Scientist: The target is a flavin reductase from Cupriavidus: MIPALAPLPYDTQACNDSGQDDPARAISHDGAARRALRDALGQFATGVTIVTAADADGQPVGVTINAFTSVSLAPPLLLWCLARSSGSLAALRAAPCHAINVLGSGQQALCRRFAARGADRFAGVDCRPGPFGTVLSGGTLAYFICRHHSVRVVGDHVIFVVEVVAYGSTPGAPLVFHAGGFEVPAP

The starting minibinder has 69 residues: GLTREERRRRAKAELEKRSDEFVRLFQELLAIARRPGGRDTEEYRRKYEEAMKAFAAFLKAHRAWLAEQ

The two are predicted to dock like this:
């Protein structure tokens, strides 16, 4: 099963090229139209991350995210998005810090584990847990320890703008998500 | 009295203060950790305790700020 990682959704309001009322161009919110928009958005290839934090009881939480980008170098800001329906939202909003782990090409199983419902996501995972989030090992290309900069509900997602306070990286082949599937960069 | 916007502004200011205090201590802790054998020193242990105390205050301020949303 390929994780259903959605791009940032813009299907909650009508899109009008002219800026005027044009019913022929209105975005439909039915399932087929939403799927078509998601497919179009999926043509933009992304890496894959796992965002981790500690919940109110100090237990690790984590979620697979491909809606991630850099925002600024000075200050060092990143952005990532989480569906409002995510069971991890309350914990990730309540934790002022988290880690963002950039996955390598050999980490598809880890990606799927943190995208799946239920299950103890951290059982047997090679990691360094902490109050600021969990840094994942075993082929991770980069990690960023971050604090919240601003967090906003936007449509059916929450945008987290975060400031990097520590990071590390190890070069390697990335895990790539494109057109609903995973790819290995071509030789 | 204080308006909703004023309460939010005050909570945000306290949050920023505690966040900055924590980040400074965390950076100092990382600097110690990067030295050879640094994680095995009394200096590291003391700074870790200091950073974790600052983090607790930061977390408290964050929760207070969320309550004003």
């Amino acid at each position: 099963m390929i994780p259903a990682l959605a791009p940032l959704p813009y299907d909650t309001q009508a899109c009008n090229d002219s800026g005027q009322d044009d019913p022929a161009r209105a975005i439909s919110h039915d399932g087929a139209a939403r799927r078509a928009l998601r497919d179009a958005l999926g043509q933009f290839a992304t890496g894959v991350t796992i965002v981790t934090a500690a919940d109110a009881d100090g237990q690790p939480v984590g979620v697979t995210i491909n809606a991630f980008t850099s925002v600024s170098l000075a200050p060092p800001l990143l952005l990532w998005c989480l569906a409002r329906s995510s069971g991890s939202l309350a914990a990730l909003r309540a934790a002022p810090c988290h880690a963002i782990n950039v996955l390598g090409s050999g980490q598809q199983a880890l990606c799927r584990r943190f995208a799946a419902r239920g299950a103890d996501r951290f059982a047997g995972v090679d990691c360094r847990p902490g109050p600021f989030g969990t840094v994942l090992s075993g082929g991770t290309l980069a990690y960023f320890i971050c604090r919240h900069h601003s967090v906003r509900v936007v449509g059916d997602h929450v945008i987290f703008v975060v400031e990097v306070v520590a990071y590390g990286s190890t070069p390697g082949a990335p895990l790539v998500f494109h057109a609903g599937g995973f790819e290995v960069p071509a030789p | 009295g204080l308006t909703r916007e004023e309460r939010r502004r005050r909570a945000k200011a306290e949050l920023e203060k505690r966040s900055d205090e924590f980040v400074r201590l965390f950076q100092e802790l990382l600097a110690i950790a990067r030295r050879p054998g640094g994680r095995d020193t009394e200096e590291y242990r003391r700074k870790y305790e200091e950073a974790m105390k600052a983090f607790a205050a930061f977390l408290k301020a964050h929760r207070a700020w969320l309550a004003e949303q």

Where do they meet?

Colleague: The structures and effects here are all computed from predicted interfaces, not measured. Two binder helices cover target strands and loops. Binder F22, V23, F26, M52, F55, F58 and L59 lie over a largely nonpolar patch formed by target P96, C97, P131, F132, I145 and V165. Binder S19, D20, Q27 and H62 add polar contacts.

Scientist: Would Q27A, F55W and L59E likely compromise the binder's hold?

Colleague: Yes, likely severely, and the mutant has no reliable pose. In the parent, our best design so far, Q27 hydrogen-bonds to the target's V165 backbone, while F55 and L59 rest against target P96. Losing that bond, adding bulk or placing a charge by proline could each be responsible.

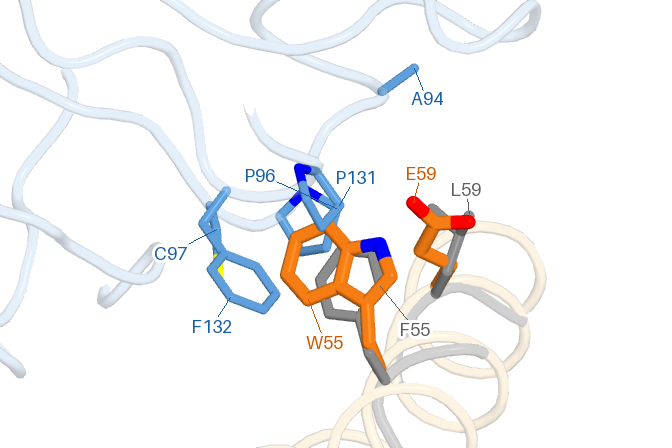
F55W and L59E overlaid on the parent's pose near target P96, C97, P131 and F132, with old side chains gray, new ones orange and target residues blue. In every panel, a dashed line is a polar contact in that particular model; the text counts only contacts that most of the models share.

Scientist: Does the D20T, F22L, H62Y mutant enhance binding?

Colleague: No, predicted binding falls sharply, and its placement is uncertain. Threonine cannot keep D20's salt bridge to target R147, leucine lacks the ring that meets target F132, and tyrosine may not reproduce H62's hydrogen bond to the target's R93 backbone. Their effects cannot be separated.

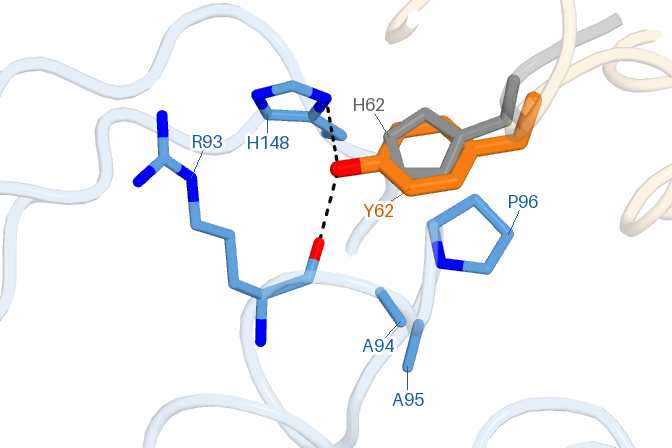
H62Y beside target R93, A94, P96 and H148.

Scientist: Do F26M, F58Y and H62V favour binding or disfavour it?

Colleague: They are predicted to disfavour it strongly, leaving no convincing arrangement. The parent's F26 covers target F132, I145 and V165, and its F58 and H62 both meet target P96. Removing two rings and adding a hydroxyl to another may spoil that fit.

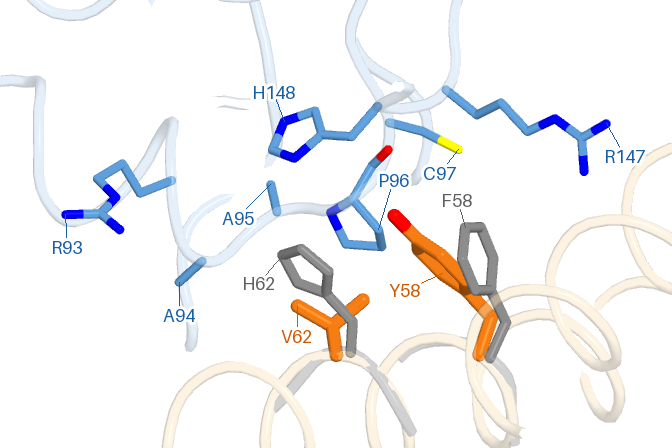
H62V and F58Y overlaid on the parent's pose near target P96, C97 and H148.

Scientist: Were the binder to carry R63N alone, how would it fare?

Colleague: Likely worse than the parent. Arginine grazes target A56 and A94, whereas the shorter asparagine grazes only A94. Such faint contacts hardly explain the decline.

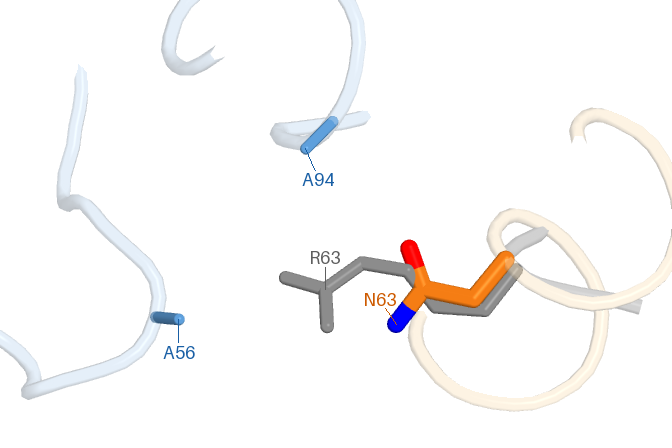
R63N beside target A56 and A94.

Scientist: Would F58L, R63A and W65Y likely compromise the hold?

Colleague: Unlikely; it probably stays about the same, so the parent is retained. Binder L58 keeps target P96 but loses C97, and neither A63 nor Y65 steadily touches the target. Binder M52, F55 and H62 lose some packing, perhaps offset by binder L66 reaching target A94.

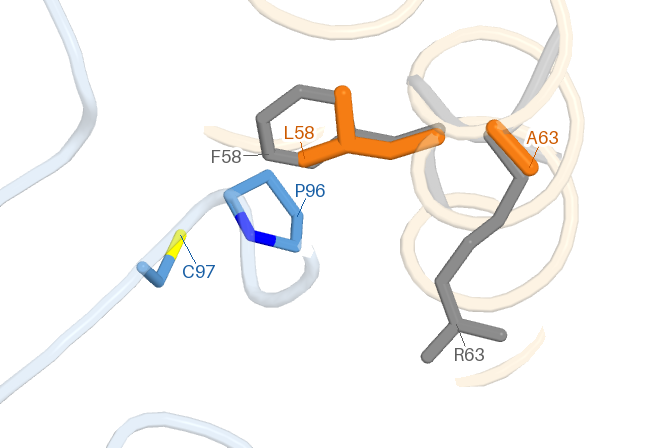
F58L and R63A near target P96 and C97, with the parent overlaid on the mutant's pose.

Scientist: Does the R39E mutant enhance binding?

Colleague: Yes, it enhances predicted binding. Arginine in this binder loop has no stable partner on the target, but glutamate forms a salt bridge with target R128. Reversing the charge apparently turns a nearby positive residue into an attraction. This mutant becomes the parent.

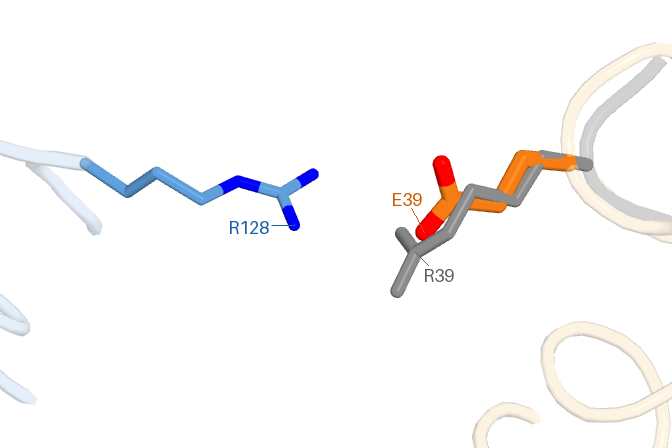
R39E beside target R128.

Scientist: Do V23L, L59A and R63E favour binding or disfavour it?

Colleague: They disfavour it heavily in the prediction. Yet binder L23 still meets target R147 and V165, and binder A59 still meets target P96. Binder position 63 loses a glancing contact with target A56, while binder F58 gains target R147. These contacts leave so large a drop unexplained.

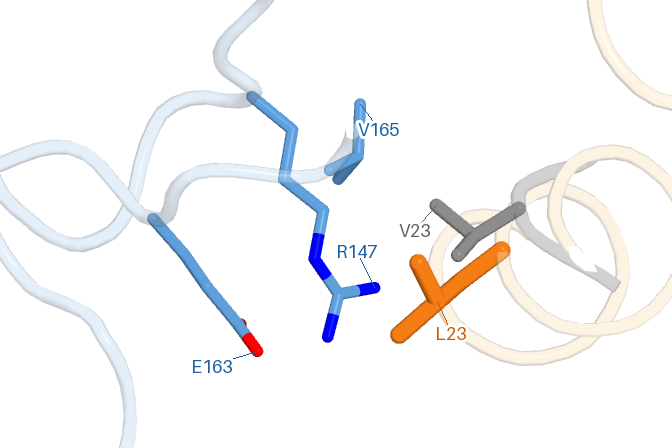
V23L beside target R147, E163 and V165.

Scientist: Were the binder to carry E16D, L59Y and H62F, how would it fare?

Colleague: Likely better than the parent, and all three are carried forward. Binder F62 gives up the hydrogen bond to target R93 but adds A95 to its packing against target A94, P96 and H148. Binder Y59 stays on target P96, binder W65 now reaches target H148, and D16 remains off the interface. A larger nonpolar ring may suit this loop, though no substitution is isolated.

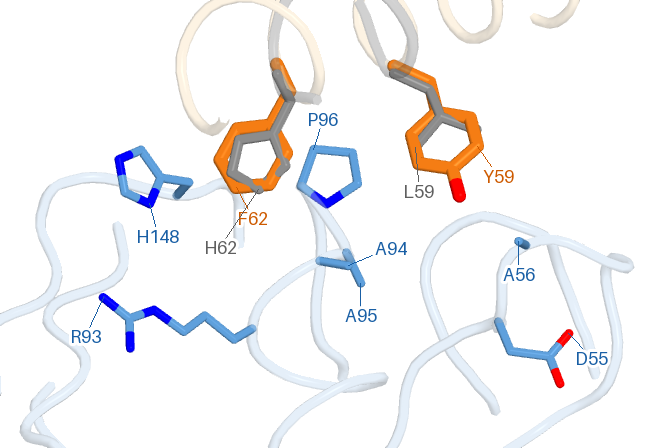
H62F and L59Y near target R93, A94, A95, P96 and H148.

Scientist: Would W65Y likely compromise the hold?

Colleague: Unlikely; the hold is probably much the same. Tryptophan rests against target H148 and tyrosine only brushes it, suggesting that this contact contributes little. The parent keeps W65.

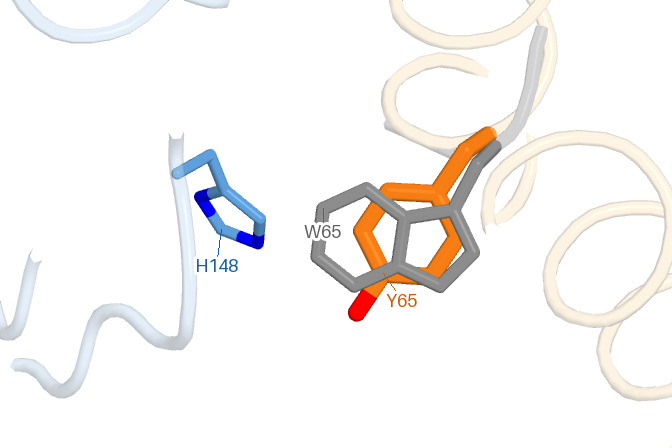
W65Y beside target H148.

Scientist: Does the S19N, D20G, Y44V mutant enhance binding?

Colleague: No, modelled binding is greatly reduced, with no dependable pose. The parent holds target R147 through hydrogen bonding from S19 and a salt bridge from D20, while its Y44 makes no lasting target contact. Glycine removes the charge and may loosen the helix, although the other substitutions could also contribute.

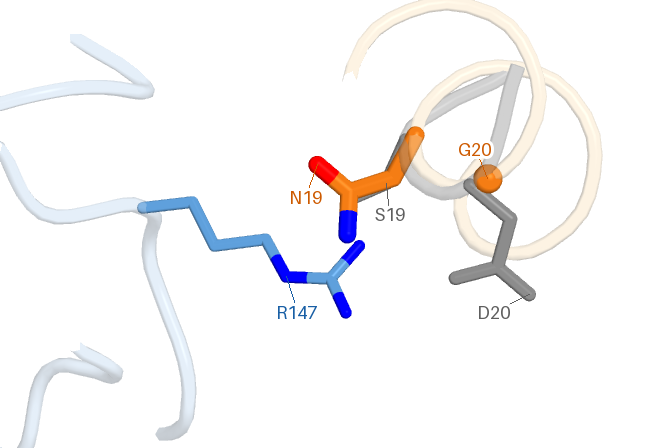
S19N and D20G overlaid on the parent's pose beside target R147.

Scientist: Do F22L, F62L and R63K favour binding or disfavour it?

Colleague: They are expected to disfavour it greatly, and the binder cannot be placed with confidence. The parent's F22 meets target F132 and its F62 spans target A94 to P96, while its R63 barely reaches the surface. Leucine is also hydrophobic, but may not replace those broad, flat faces.

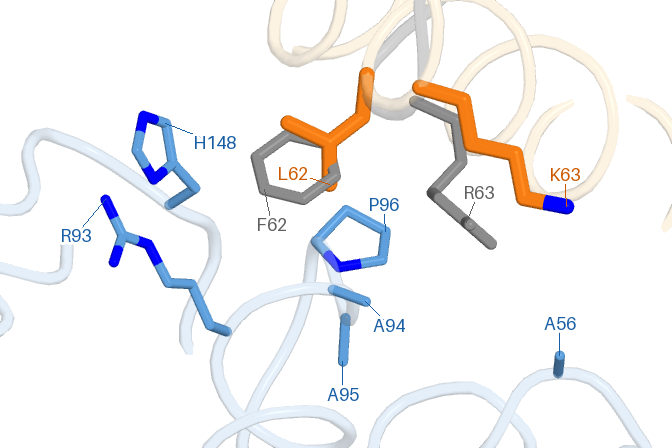
F62L and R63K overlaid on the parent's pose near target A56, A94, P96 and H148.

Scientist: Were the binder to carry R34A, A51L and A57K, how would it fare?

Colleague: Likely better, making this the new parent. Binder L51 reaches target F132, which alanine does not, while positions 34 and 57 make no steady target contact before or after. Binder F22 also gains target C97, and binder L30 gains target A166. Filling space beside F132 is a plausible reason, but the gain belongs to the whole set.

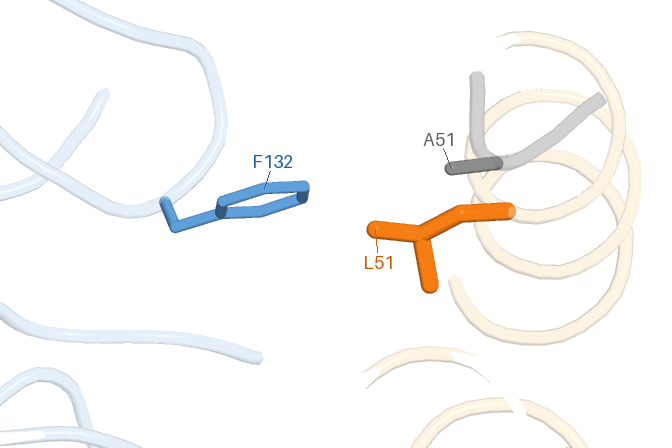
A51L beside target F132.

Scientist: Would Q27Y, F55L and F62I likely compromise the hold?

Colleague: Yes, probably badly, and no trustworthy pose emerges. The substitutions remove the glutamine that bonds to the target's V165 backbone and two rings that flank target P96. Either the polar loss or the reduced packing could matter.

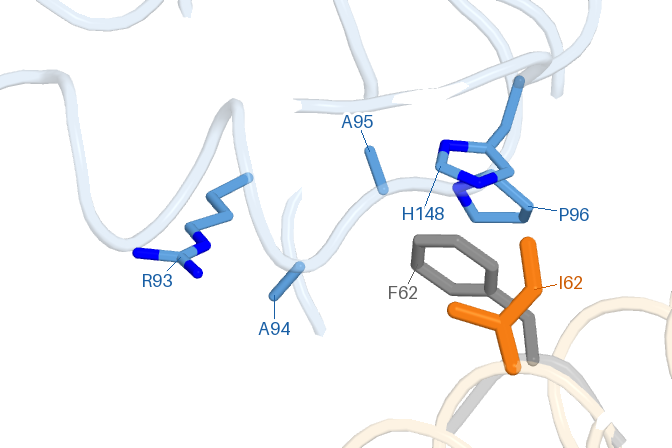
F62I overlaid on the parent's pose near target A94, A95, P96 and H148.

Scientist: Does the F26L mutant enhance binding?

Colleague: No, it reduces predicted binding. Phenylalanine spans target F132, I145, V165 and A166, whereas leucine keeps only V165. Binder L30 also loses target A166. As this substitution stands alone, it suggests that the ring's reach matters beyond simple hydrophobicity.

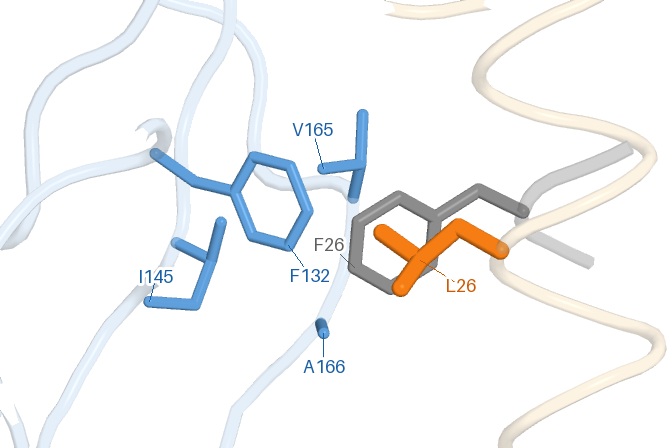
F26L beside target F132, I145, V165 and A166.

Scientist: Do F26I, M52I and F62A favour binding or disfavour it?

Colleague: They strongly disfavour computed binding. Binder I26 keeps only target F132, I52 only target P131, and A62 only target P96. Binder F55, F58 and W65 lose contacts too. Binder Y59 spreads onto target A56, A94 and A95, apparently without making up for the thinner packing.

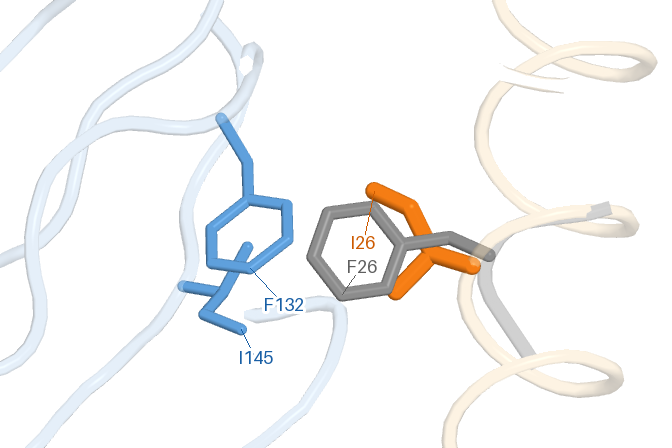
F26I near target F132 and I145, with the parent overlaid on the mutant's pose.

Scientist: Which design comes out best overall?

Colleague: The one carrying E16D, R34A, R39E, A51L, A57K, L59Y and H62F. Its interface is confidently modelled, and it is predicted to fare far better than the start: GLTREERRRRAKAELDKRSDEFVRLFQELLAIAARPGGEDTEEYRRKYEELMKAFAKFYKAFRAWLAEQ

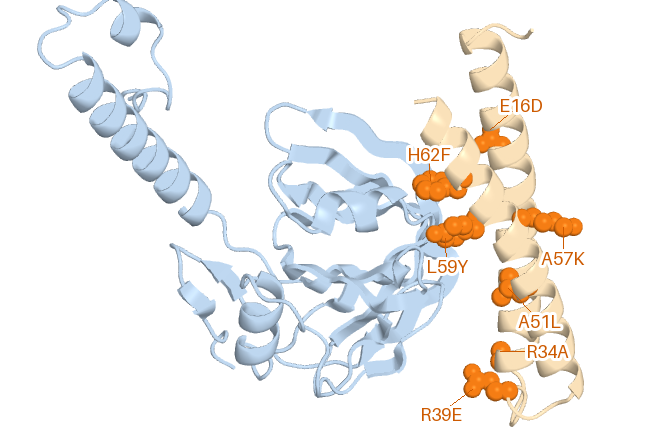
The final complex, with the target pale blue, the binder pale orange and side chains that differ from the start as orange spheres.

Scientist: So what does this target want from a binder?

Colleague: The predictions favour broad nonpolar coverage of target P96, F132 and V165, with binder F22, F26, F55 and F62 supported by V23, L51, M52 and Y59. The case for a ring is clearest at binder position 26, since the other three phenylalanines change only alongside further substitutions. Around that core, they favour binder S19 and an acidic D20 facing target R147, binder Q27 against the target's V165 backbone, and an acidic binder E39 facing target R128.

Binder position 65 tolerates tyrosine, and 58 accepts leucine in one combination. The predictions argue against shrinking the core rings, replacing the polar anchors, or putting asparagine at binder position 63.